# Designing a minibinder against a Memo-like protein from Digenea: what each mutation did

The target is a Memo-like protein from Digenea, and the sequence below may be one domain of it. The binder is an 81-residue minibinder.

Target sequence: MFLTRNPFTIVPLVVGTLTPEIEAAYGEILAPYLADPETVFVISSDFCHWGRRFRFQYYDQADGEIWQSIEKLDLQGMNAIGSLDPEEFTAYLRKYGNTICGRRGISVLLNAIQKMNRDRSKSGHELRFLKYAQSSQCRSLDDSSVSYAAASLVTRH

Starting binder sequence: GEKITIIVSPPGGYIEVENENPDKKIEIIIIIDEESLRRIKEEDDPKIPVRIRIDEKGNISVYIYEKDSSDKEIIVERLSQ

Predicted structure:
């Protein structure tokens, strides 16, 4: 016996190259939907893509092994995202150039949160990273890896 | 009321939805970067499901599973009103 399922709608939004101004404009458009309790947002992104095949091999030897340097780089990105300030995330990206493939969608989300805060009595927002993993532990320049993360944003009216 | 938004990896996973509330209609907005779509075609990332469940009372729960047989899950739950 199959479980009865009620209807739902999926709306995929594909974002391309954006400027900070366009990210802010999309944030303004999406803010009412972010406030809607019947809407669930899913932002799809990996974190660091590291290795010669990705043309990105950031390594701070003070952090230890390469995989540990990648972890710290990603944690700094997570902290920038967790600030909920789109300018802090943009500054982080400019400084480190981390290969976060969904960075533009994340920036749109952060701009939507900022718009909500300006338009309403400041809502309580809490972003928490719940999981972090690397596909492998890089130890030499011949290695590569992709970082994965999961986060929740809880908004309280 | 509380609202839940999810940032998930890897982008090449899939979303499963179970809505057990006949009176609740839910819209899922997925934001995907063009770079993420290109990398899905080029990478052999694990296909980790995201499960969104609306129970009979309208409570929304989100689960992230590791596909490779791990019992691990990340439970993100919206406390209902």
């Amino acid at each position: 016996m199959f479980l009865t399922r009620n209807p739902f709608t999926i709306v995929p939004l594909v974002v391309g190259t954006l400027t900070p101004e366009i990210e802010a404009a999309y944030g303004e458009i999406l803010a009412p939907y972010l406030a809607d309790p019947e809407t669930v947002f899913v932002i799809s992104s990996d974190f660091c893509h590291w290795g010669r095949r990705f043309r990105f091999q950031y390594y701070d030897q003070a952090d230890g092994e390469i995989w540990q340097s990648i972890e710290k780089l990603d944690l700094q990105g997570m902290n920038a995202i967790g600030s909920l300030d789109p300018e802090e995330f943009t500054a982080y990206l400019r400084k480190y150039g981390n290969t976060i493939c969904g960075r533009r969608g994340i920036s749109v989300l952060l701009n939507a949160i900022q718009k909500m805060n300006r338009d309403r009595s400041k809502s309580g927002h809490e972003l928490r990273f719940l999981k972090y993993a690397q596909s492998s532990q890089c130890r030499s320049l011949d290695d590569s890896s992709v970082s994965y993360a999961a986060a929740s944003l809880v908004t309280r009216h | 009321g509380e609202k839940i938004t999810i940032i998930v990896s890897p982008p090449g996973g899939y979303i499963e939805v179970e809505n057990e509330n006949p009176d609740k209609k839910i819209e899922i907005i997925i934001i995907i970067d063009e770079e993420s779509l290109r990398r899905i075609k080029e990478e052999d990332d694990p296909k980790i499901p995201v499960r969104i469940r609306i129970d009979e009372k309208g409570n929304i729960s989100v689960y992230i599973y590791e596909k490779d047989s791990s019992d691990k899950e990340i439970i993100v739950e919206r406390l209902s009103q």

The site is built mostly from three target strands: F8 to V15, T39 to S45 and S152 to R156. They are largely oily, with residues such as V11, L13, F41, I43 and L153. Around them are charged and polar spots: D36 and E38 in one loop, R103 and R104 near C101, K131, and H157 at the chain end.

In the starting model, binder strand 1 (E2 to V8) hydrogen-bonds through its backbone to target F41, I43, A151, L153 and T155. Binder strand 3 (I26 to D33) does the same with the target stretches T9 to V15 and E38 to S44. Binder acids sit opposite target bases: E2 with R156, D33 with R104, E35 with R103 and E66 with K131.

All structures and outcomes here were computed, not measured, so real binding may not follow them. Each round is compared with the reference, meaning the best design up to that point.

## 1. K3->S + I6->V + E27->R + D33->E

Two of these mutations are in strand 1 (K3, I6) and two in strand 3 (E27, D33). Together they were predicted to improve binding, and all four went into the reference. K3 had used its side chain to hydrogen-bond to the backbone of target Y33, L34, D36 and T39; S3 kept only the bond to L34. V6 held the backbone bonds to F41 and I43, while its side chain moved from S152 to V42. R27 changed the most, gaining a salt bridge to D36, a hydrogen bond to T39 and contact with Y33. E33 kept the salt bridge to R104. A likely contributor is the charge swap at 27, which put a base near the target's D36, but the round can't separate the four.

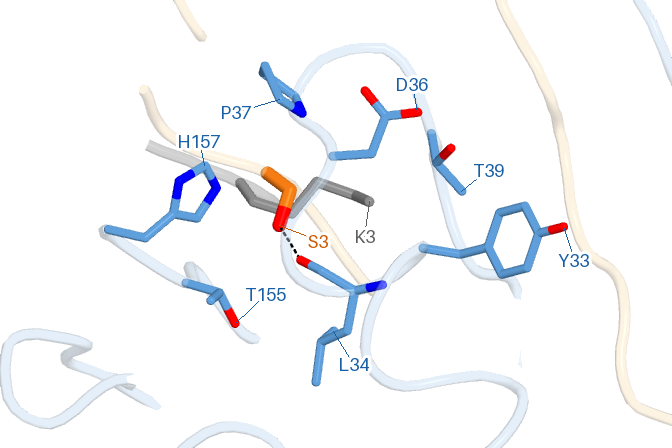
Close-up of K3->S with target residues Y33, L34, D36, P37, T39, T155 and H157; the old side chain is gray, the new one orange and the target's residues blue. Here and below, any dashes link polar atoms that lie close in one sampled model; some don't hold up in repeat predictions, and the text doesn't count them.

## 2. P11->Y

P11 sits in the loop after strand 1. The calculation put this mutation level with the reference, which stayed as it was. The proline had touched target S44, S45, D46 and C101, whereas Y11 kept only D46. Nearby, binder S9 gave up its hydrogen bonds to S45 and A149 and made one to D46 instead. The larger aromatic ring found no new partners, yet the lost contacts carried no clear predicted cost, so this loop position may simply matter little.

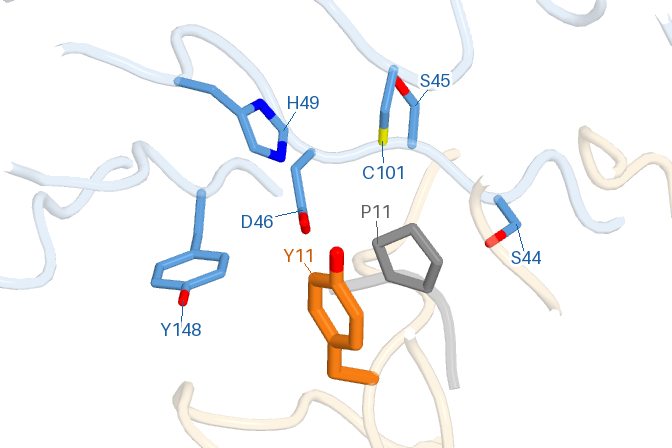
Close-up of P11->Y with target residues S44, S45, D46, H49, C101 and Y148.

## 3. I15->S + I30->Y

I15 is in strand 2 and I30 in strand 3. The pair ranked about even with the reference, so neither was kept. I15 had rested against target F2 and V42; the small, polar S15 lost F2 and only grazed V42. Y30 kept its backbone bonds to V11 and L13, and its ring picked up V42. A loss at 15 may have canceled a gain at 30, but this round alone can't show that.

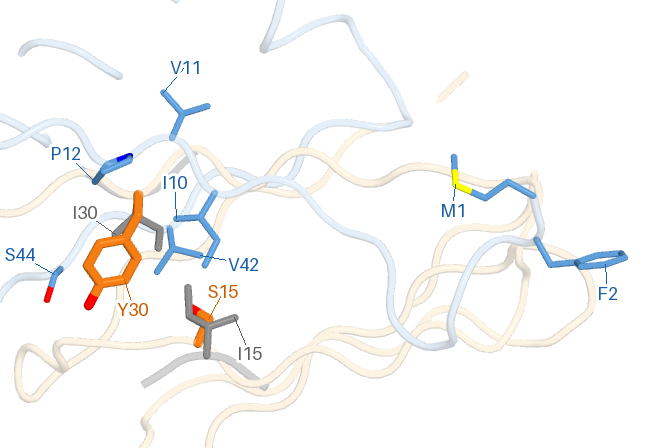
Close-up of I30->Y and I15->S with target residues M1, F2, I10, V11, P12, V42 and S44.

## 4. E34->F

E34 opens helix 1. Making it phenylalanine left predicted binding essentially unchanged, and the reference stood. Both residues touched target V14 and held a backbone hydrogen bond to V15. Binder S9 and P10 shifted a little, with S9 losing its bond to the backbone of S45 and P10 trading Y148 for S45 and D46. The negative charge at 34 had no charged partner on the target, which may be why removing it cost nothing visible.

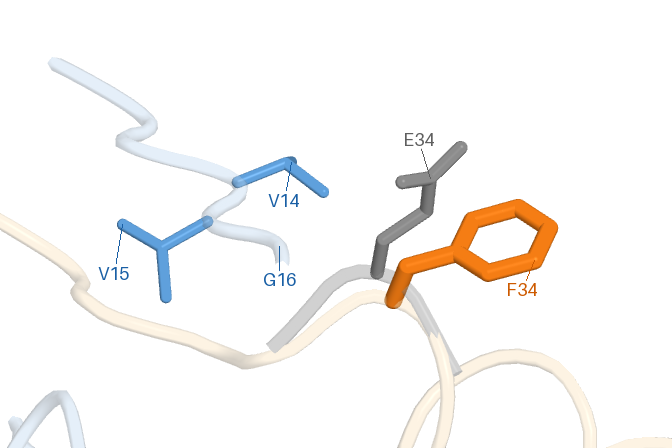
Close-up of E34->F with target residues V14, V15 and G16.

## 5. E34->A + L37->M

Both positions are in helix 1, facing target V14. The calculation again saw no real difference, and the reference didn't change. A34 was too short to keep the contact with V14 but retained the backbone bond to V15. M37 stayed on V14 just as L37 had, which is unsurprising for two oily side chains of similar size. With round 4, this suggests that the side chain at 34 is not critical.

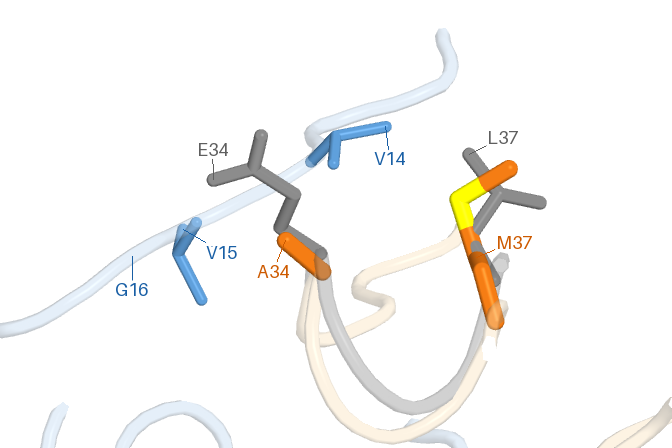
Close-up of E34->A and L37->M with target residues V14, V15 and G16.

## 6. T5->Y + I31->W

T5 is in strand 1 and I31 in strand 3, both against the oily part of the site. This pair was predicted to impair binding and was dropped. On paper the contacts grew: Y5 added target L34, and W31 reached V15, L18, Y26, L30, G105 and V108 while keeping L13, F41 and I43. Backbone bonds at both positions survived. The contact list therefore doesn't explain the result. One possibility is that such large side chains are costly to fit here, but the two mutations were not tested apart.

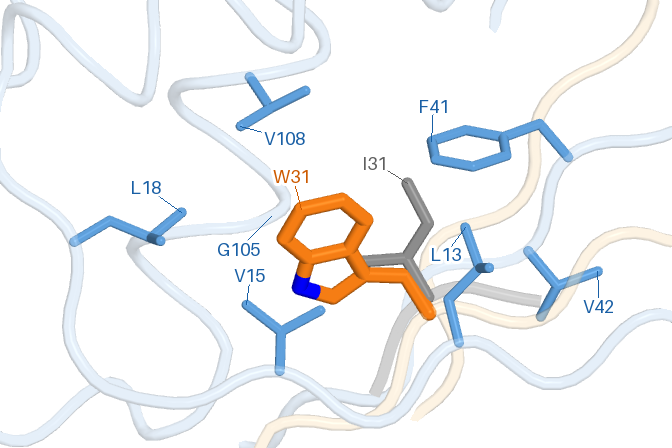
Close-up of I31->W with target residues L13, V15, L18, F41, V42, G105 and V108.

## 7. E18->F + K25->R + I26->L + I52->W

These mutations are spread over strand 2, the loop before strand 3, strand 3 itself and strand 4. The combination ranked far worse than the reference and was not carried forward. Some local contacts improved: R25 gained a hydrogen bond to target T9, and L26 added F8, E38 and a backbone bond to P7. F18, however, made no lasting contact, and W52 lost the one I52 had with V40. The bulk of W52 may have been a poor fit, though the round doesn't isolate it.

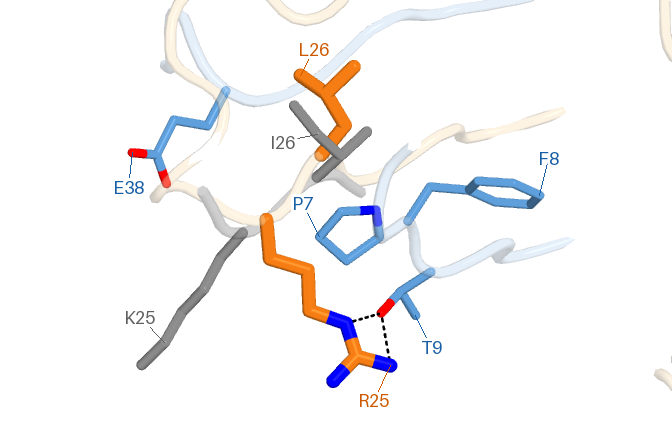
Close-up of I26->L and K25->R with target residues P7, F8, T9 and E38.

## 8. E33->D

This single mutation at the end of strand 3 returned the position to its starting residue. It was favored by the calculation, and D33 entered the reference. The salt bridge to target R104 and the contacts with C101 and G102 all remained. The side chain's bonds to the target backbone moved from R103 and R104 to R104 and G105. Beside it, binder E35 gained a salt bridge to R103. The charge is the same in both residues, so the shorter length of aspartate probably suits this spot better.

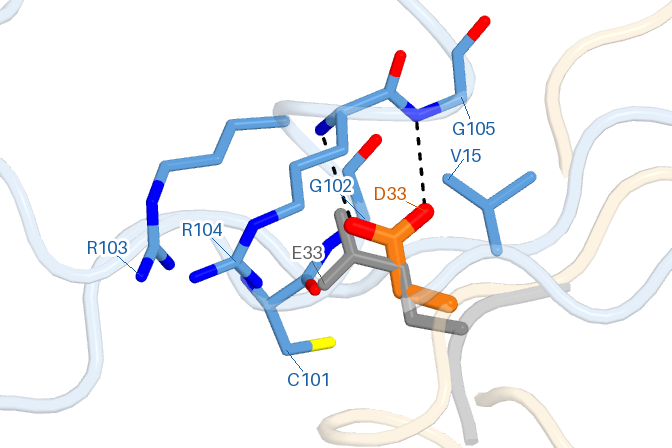
Close-up of E33->D with target residues V15, C101, G102, R103, R104 and G105.

## 9. V8->L + E18->D + I31->W + E66->D

Here strand 1, strand 2, strand 3 and strand 5 each took one mutation. The set was strongly disfavored by the calculation, and the reference held. L8 touched target I106, F129 and A151 but lost V8's backbone bonds to I43 and S45. D18 formed a salt bridge with R5. W31 again gathered many oily neighbors, including L18, Y26, L30 and V108. D66, one carbon shorter than E66, lost the salt bridge to K131. The missing bonds at 8 and 66 may have contributed, but no single mutation can be blamed.

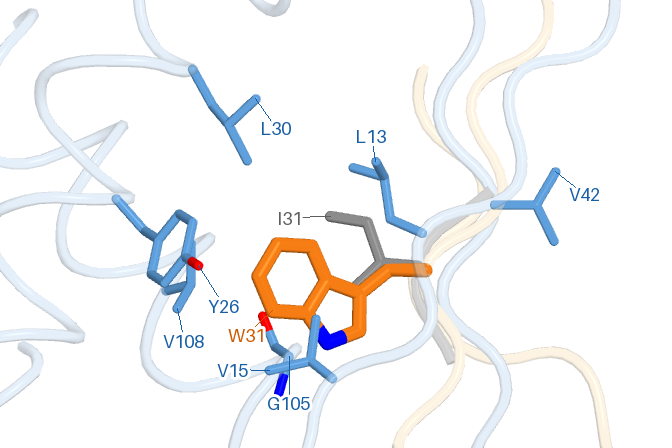
Close-up of I31->W with target residues L13, V15, Y26, L30, V42, G105 and V108.

## 10. P11->G + E18->D + V76->A + L79->P

One mutation fell in the loop after strand 1, one in strand 2 and two in strand 6. Predicted binding came out about equal, so the reference was kept. G11 had little left to offer target D46, and A76 mostly lost S152. Positions 18 and 79 had no steady target contact before or after. At the binder's start, G1 and S3 lost backbone bonds to H157 and T155, while E2 turned from R156 toward A35 and H125. The contacts don't explain why these losses left the ranking level.

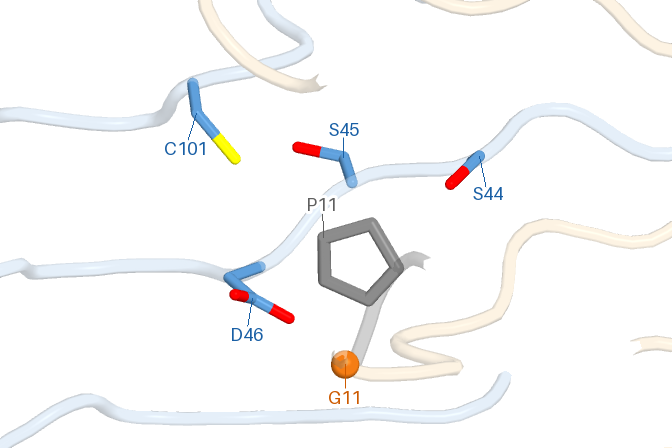
Close-up of P11->G with target residues S44, S45, D46 and C101.

## 11. V6->G

V6 is in the middle of strand 1. Replacing it with glycine ranked worse, and V6 stayed. The valine had made backbone bonds to target F41 and I43 and rested its side chain on V42. G6 lost all three and bonded to the backbone of L153 instead, and its neighbor I4 also lost its bond to F41. Glycine has no side chain to offer the oily V42, which probably accounts for part of the drop.

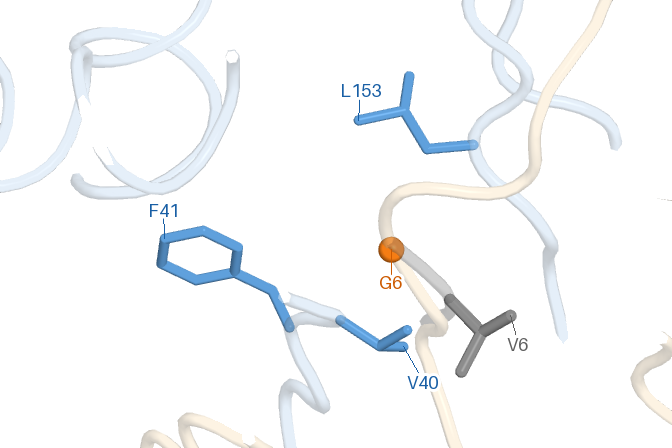
Close-up of V6->G, with the old binder laid onto the new pose, and target residues V40, F41 and L153.

## 12. I30->Y + E73->F

I30->Y came back, this time with I15 intact and a mutation in strand 6. The pair was predicted to improve binding, and both mutations joined the reference. Y30 kept the backbone bonds to target V11 and L13, touched V42 and S44, and hydrogen-bonded to S44. F73, like E73, had no steady target contact. Tyrosine combines an aromatic ring with a polar hydroxyl, which plausibly suits a valine beside a serine. F73 may still have helped in some way the contacts don't show.

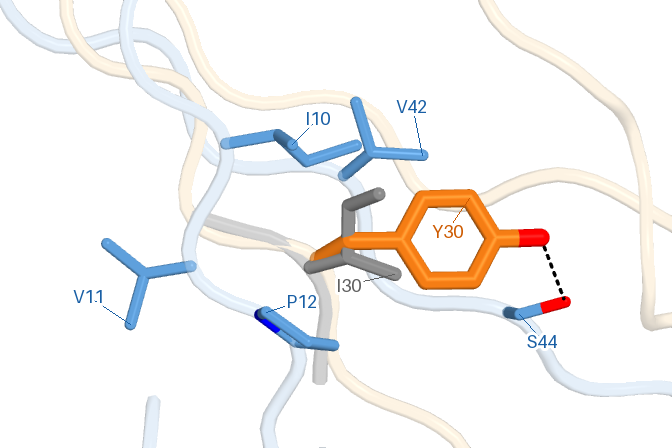
Close-up of I30->Y with target residues I10, V11, P12, V42 and S44.

## 13. I4->K + R51->A

I4 is in strand 1 and R51 in strand 4. This pair ranked far worse, and the reference remained. K4 still made the backbone bond to target F41, and position 51 touched nothing on the target in either version. Elsewhere, I26 lost F8, V50 lost V42, and Q81 lost its bond to the backbone of P37. A charged lysine in place of an oily isoleucine is the likelier problem, but that is an inference, since the contacts at 4 look unchanged.

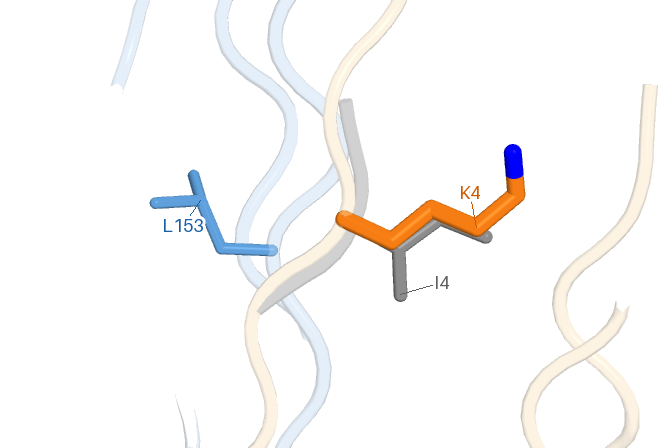
Close-up of I4->K with target residue L153.

## 14. S9->D + E18->N + R27->K + E66->P

These mutations fell in the loop after strand 1 and in strands 2, 3 and 5. The set was predicted to impair binding and was left out. D9 lost S9's bonds to target A149, though it kept Y148 and a backbone bond to S45. N18 picked up F2. K27 lost the salt bridge to D36 and the contacts with T39, and P66, having no charge, could not keep the salt bridge to K131. Losing two charge pairs at once is a reasonable explanation, without showing which mattered more.

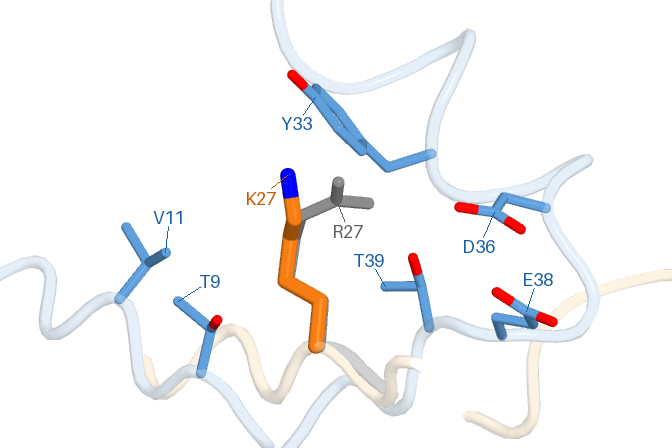
Close-up of R27->K with target residues T9, V11, Y33, D36, E38 and T39.

## 15. G12->L

G12 is in the loop between strands 1 and 2. Leucine here was disfavored by the calculation, and the glycine stayed. The backbone hydrogen bond to target S44 was present in both versions, and the new side chain found no target partner. The only other shifts were small: I7 lost I43, and S9 gained A149. These contacts explain little. The added bulk may simply be unwelcome in this loop.

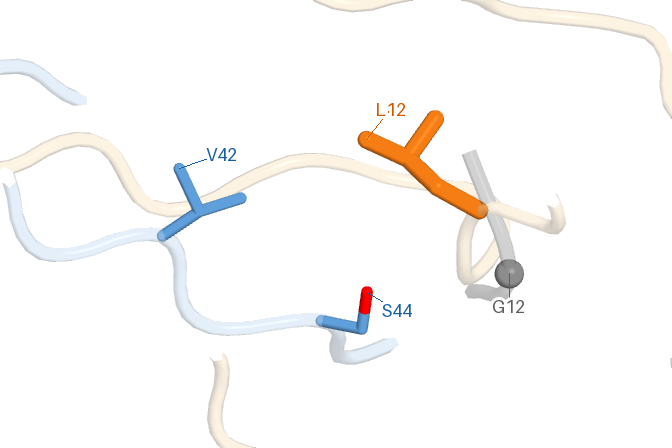
Close-up of G12->L with target residues V42 and S44.

## 16. V8->R

V8 closes strand 1. Arginine in its place made no clear difference to predicted binding, and the reference was unchanged. R8 preserved the backbone bonds to target I43 and S45, and its long side chain added contact with S44. Around it, D33 regained contacts with G102 and R104, while G12 lost its bond to S44 and E34 lost V14. The position seems to tolerate a charged side chain as long as the backbone bonds hold.

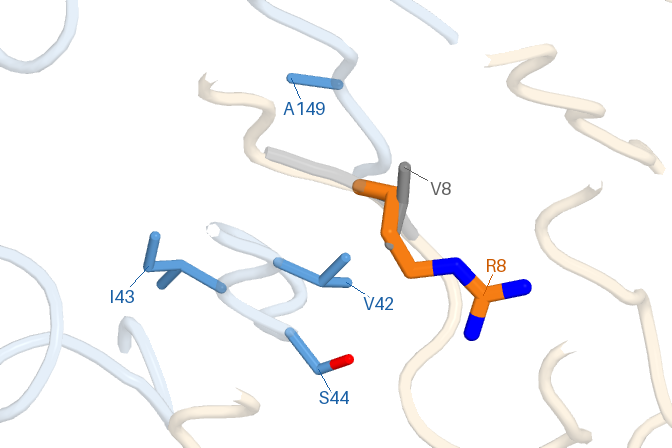
Close-up of V8->R with target residues V42, I43, S44 and A149.

## 17. I4->V + P10->G + I64->V + Q81->L

This set touched strand 1, the loop after it, strand 5 and the binder's last residue. It ranked worse than the reference and was not adopted. V4 kept the backbone bond to target F41. G10 lost P10's contact with Y148, and V64 had slightly less to touch than I64. L81 lost the side-chain hydrogen bond to the backbone of P37, as an oily side chain must. That loss and the one at 10 may both have counted, but they were not separated.

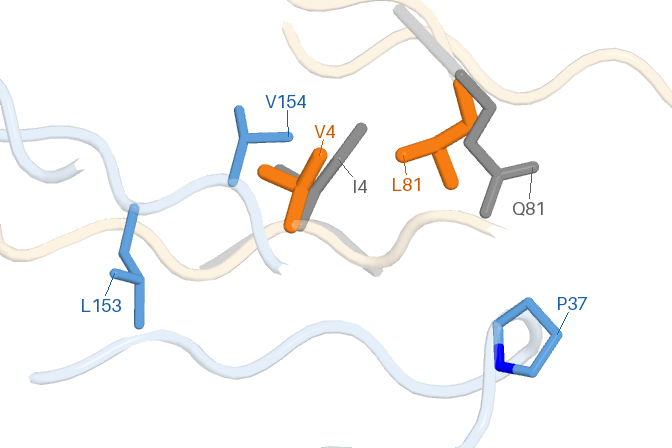
Close-up of I4->V and Q81->L with target residues P37, L153 and V154.

## The best design

The overall best is the reference set in round 12. It differs from the start by K3->S, I6->V, E27->R, I30->Y and E73->F, with D33 back to its original residue. It ranks far better than the starting design, and its interface is modeled with confidence.

Best binder sequence: GESITVIVSPPGGYIEVENENPDKKIRIIYIIDEESLRRIKEEDDPKIPVRIRIDEKGNISVYIYEKDSSDKFIIVERLSQ

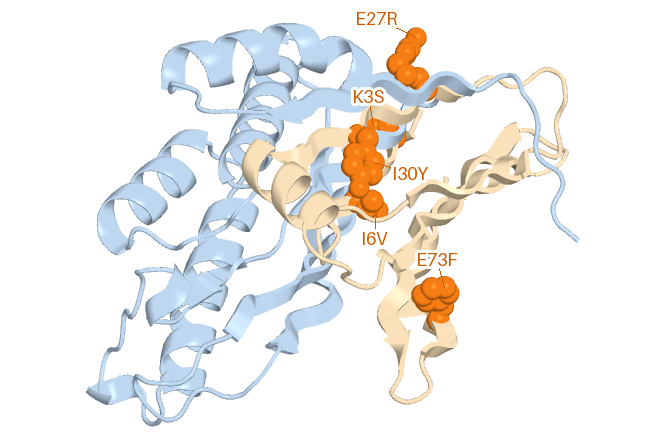
The whole final complex, with the target in pale blue, the binder in pale orange and the side chains that differ from the start as orange spheres.

## What this target wants from a binder

The predictions favor a binder whose strands 1 and 3 hydrogen-bond through their backbones to the target's own strands. In strand 1, a valine at 6 is preferred to glycine. Position 4 is best left as isoleucine: lysine and valine there both appeared in losing sets, though never alone. Position 8 accepted arginine, while leucine came only in a set that did far worse.

In strand 3, the predictions favor arginine at 27, facing D36 and T39, and tyrosine at 30, beside V42 and S44. Both arrived with other mutations, so their individual shares are uncertain. Isoleucine at 31 looks safer than tryptophan, which gained contacts in two sets that still ranked worse. At 33 the evidence is cleaner: a short acid, aspartate, was preferred to glutamate near R104.

Around the edges, glutamate at 66 pairs with K131, and both replacements tried there came in losing sets. Glycine at 12 should stay small. Positions 11 and 34 tolerated quite different side chains, so they are reasonable places to change for other reasons.

What to avoid, as far as these predictions go, is bulk added only to gain contacts, a charge in place of I4, and the loss of charge pairs with D36 or K131.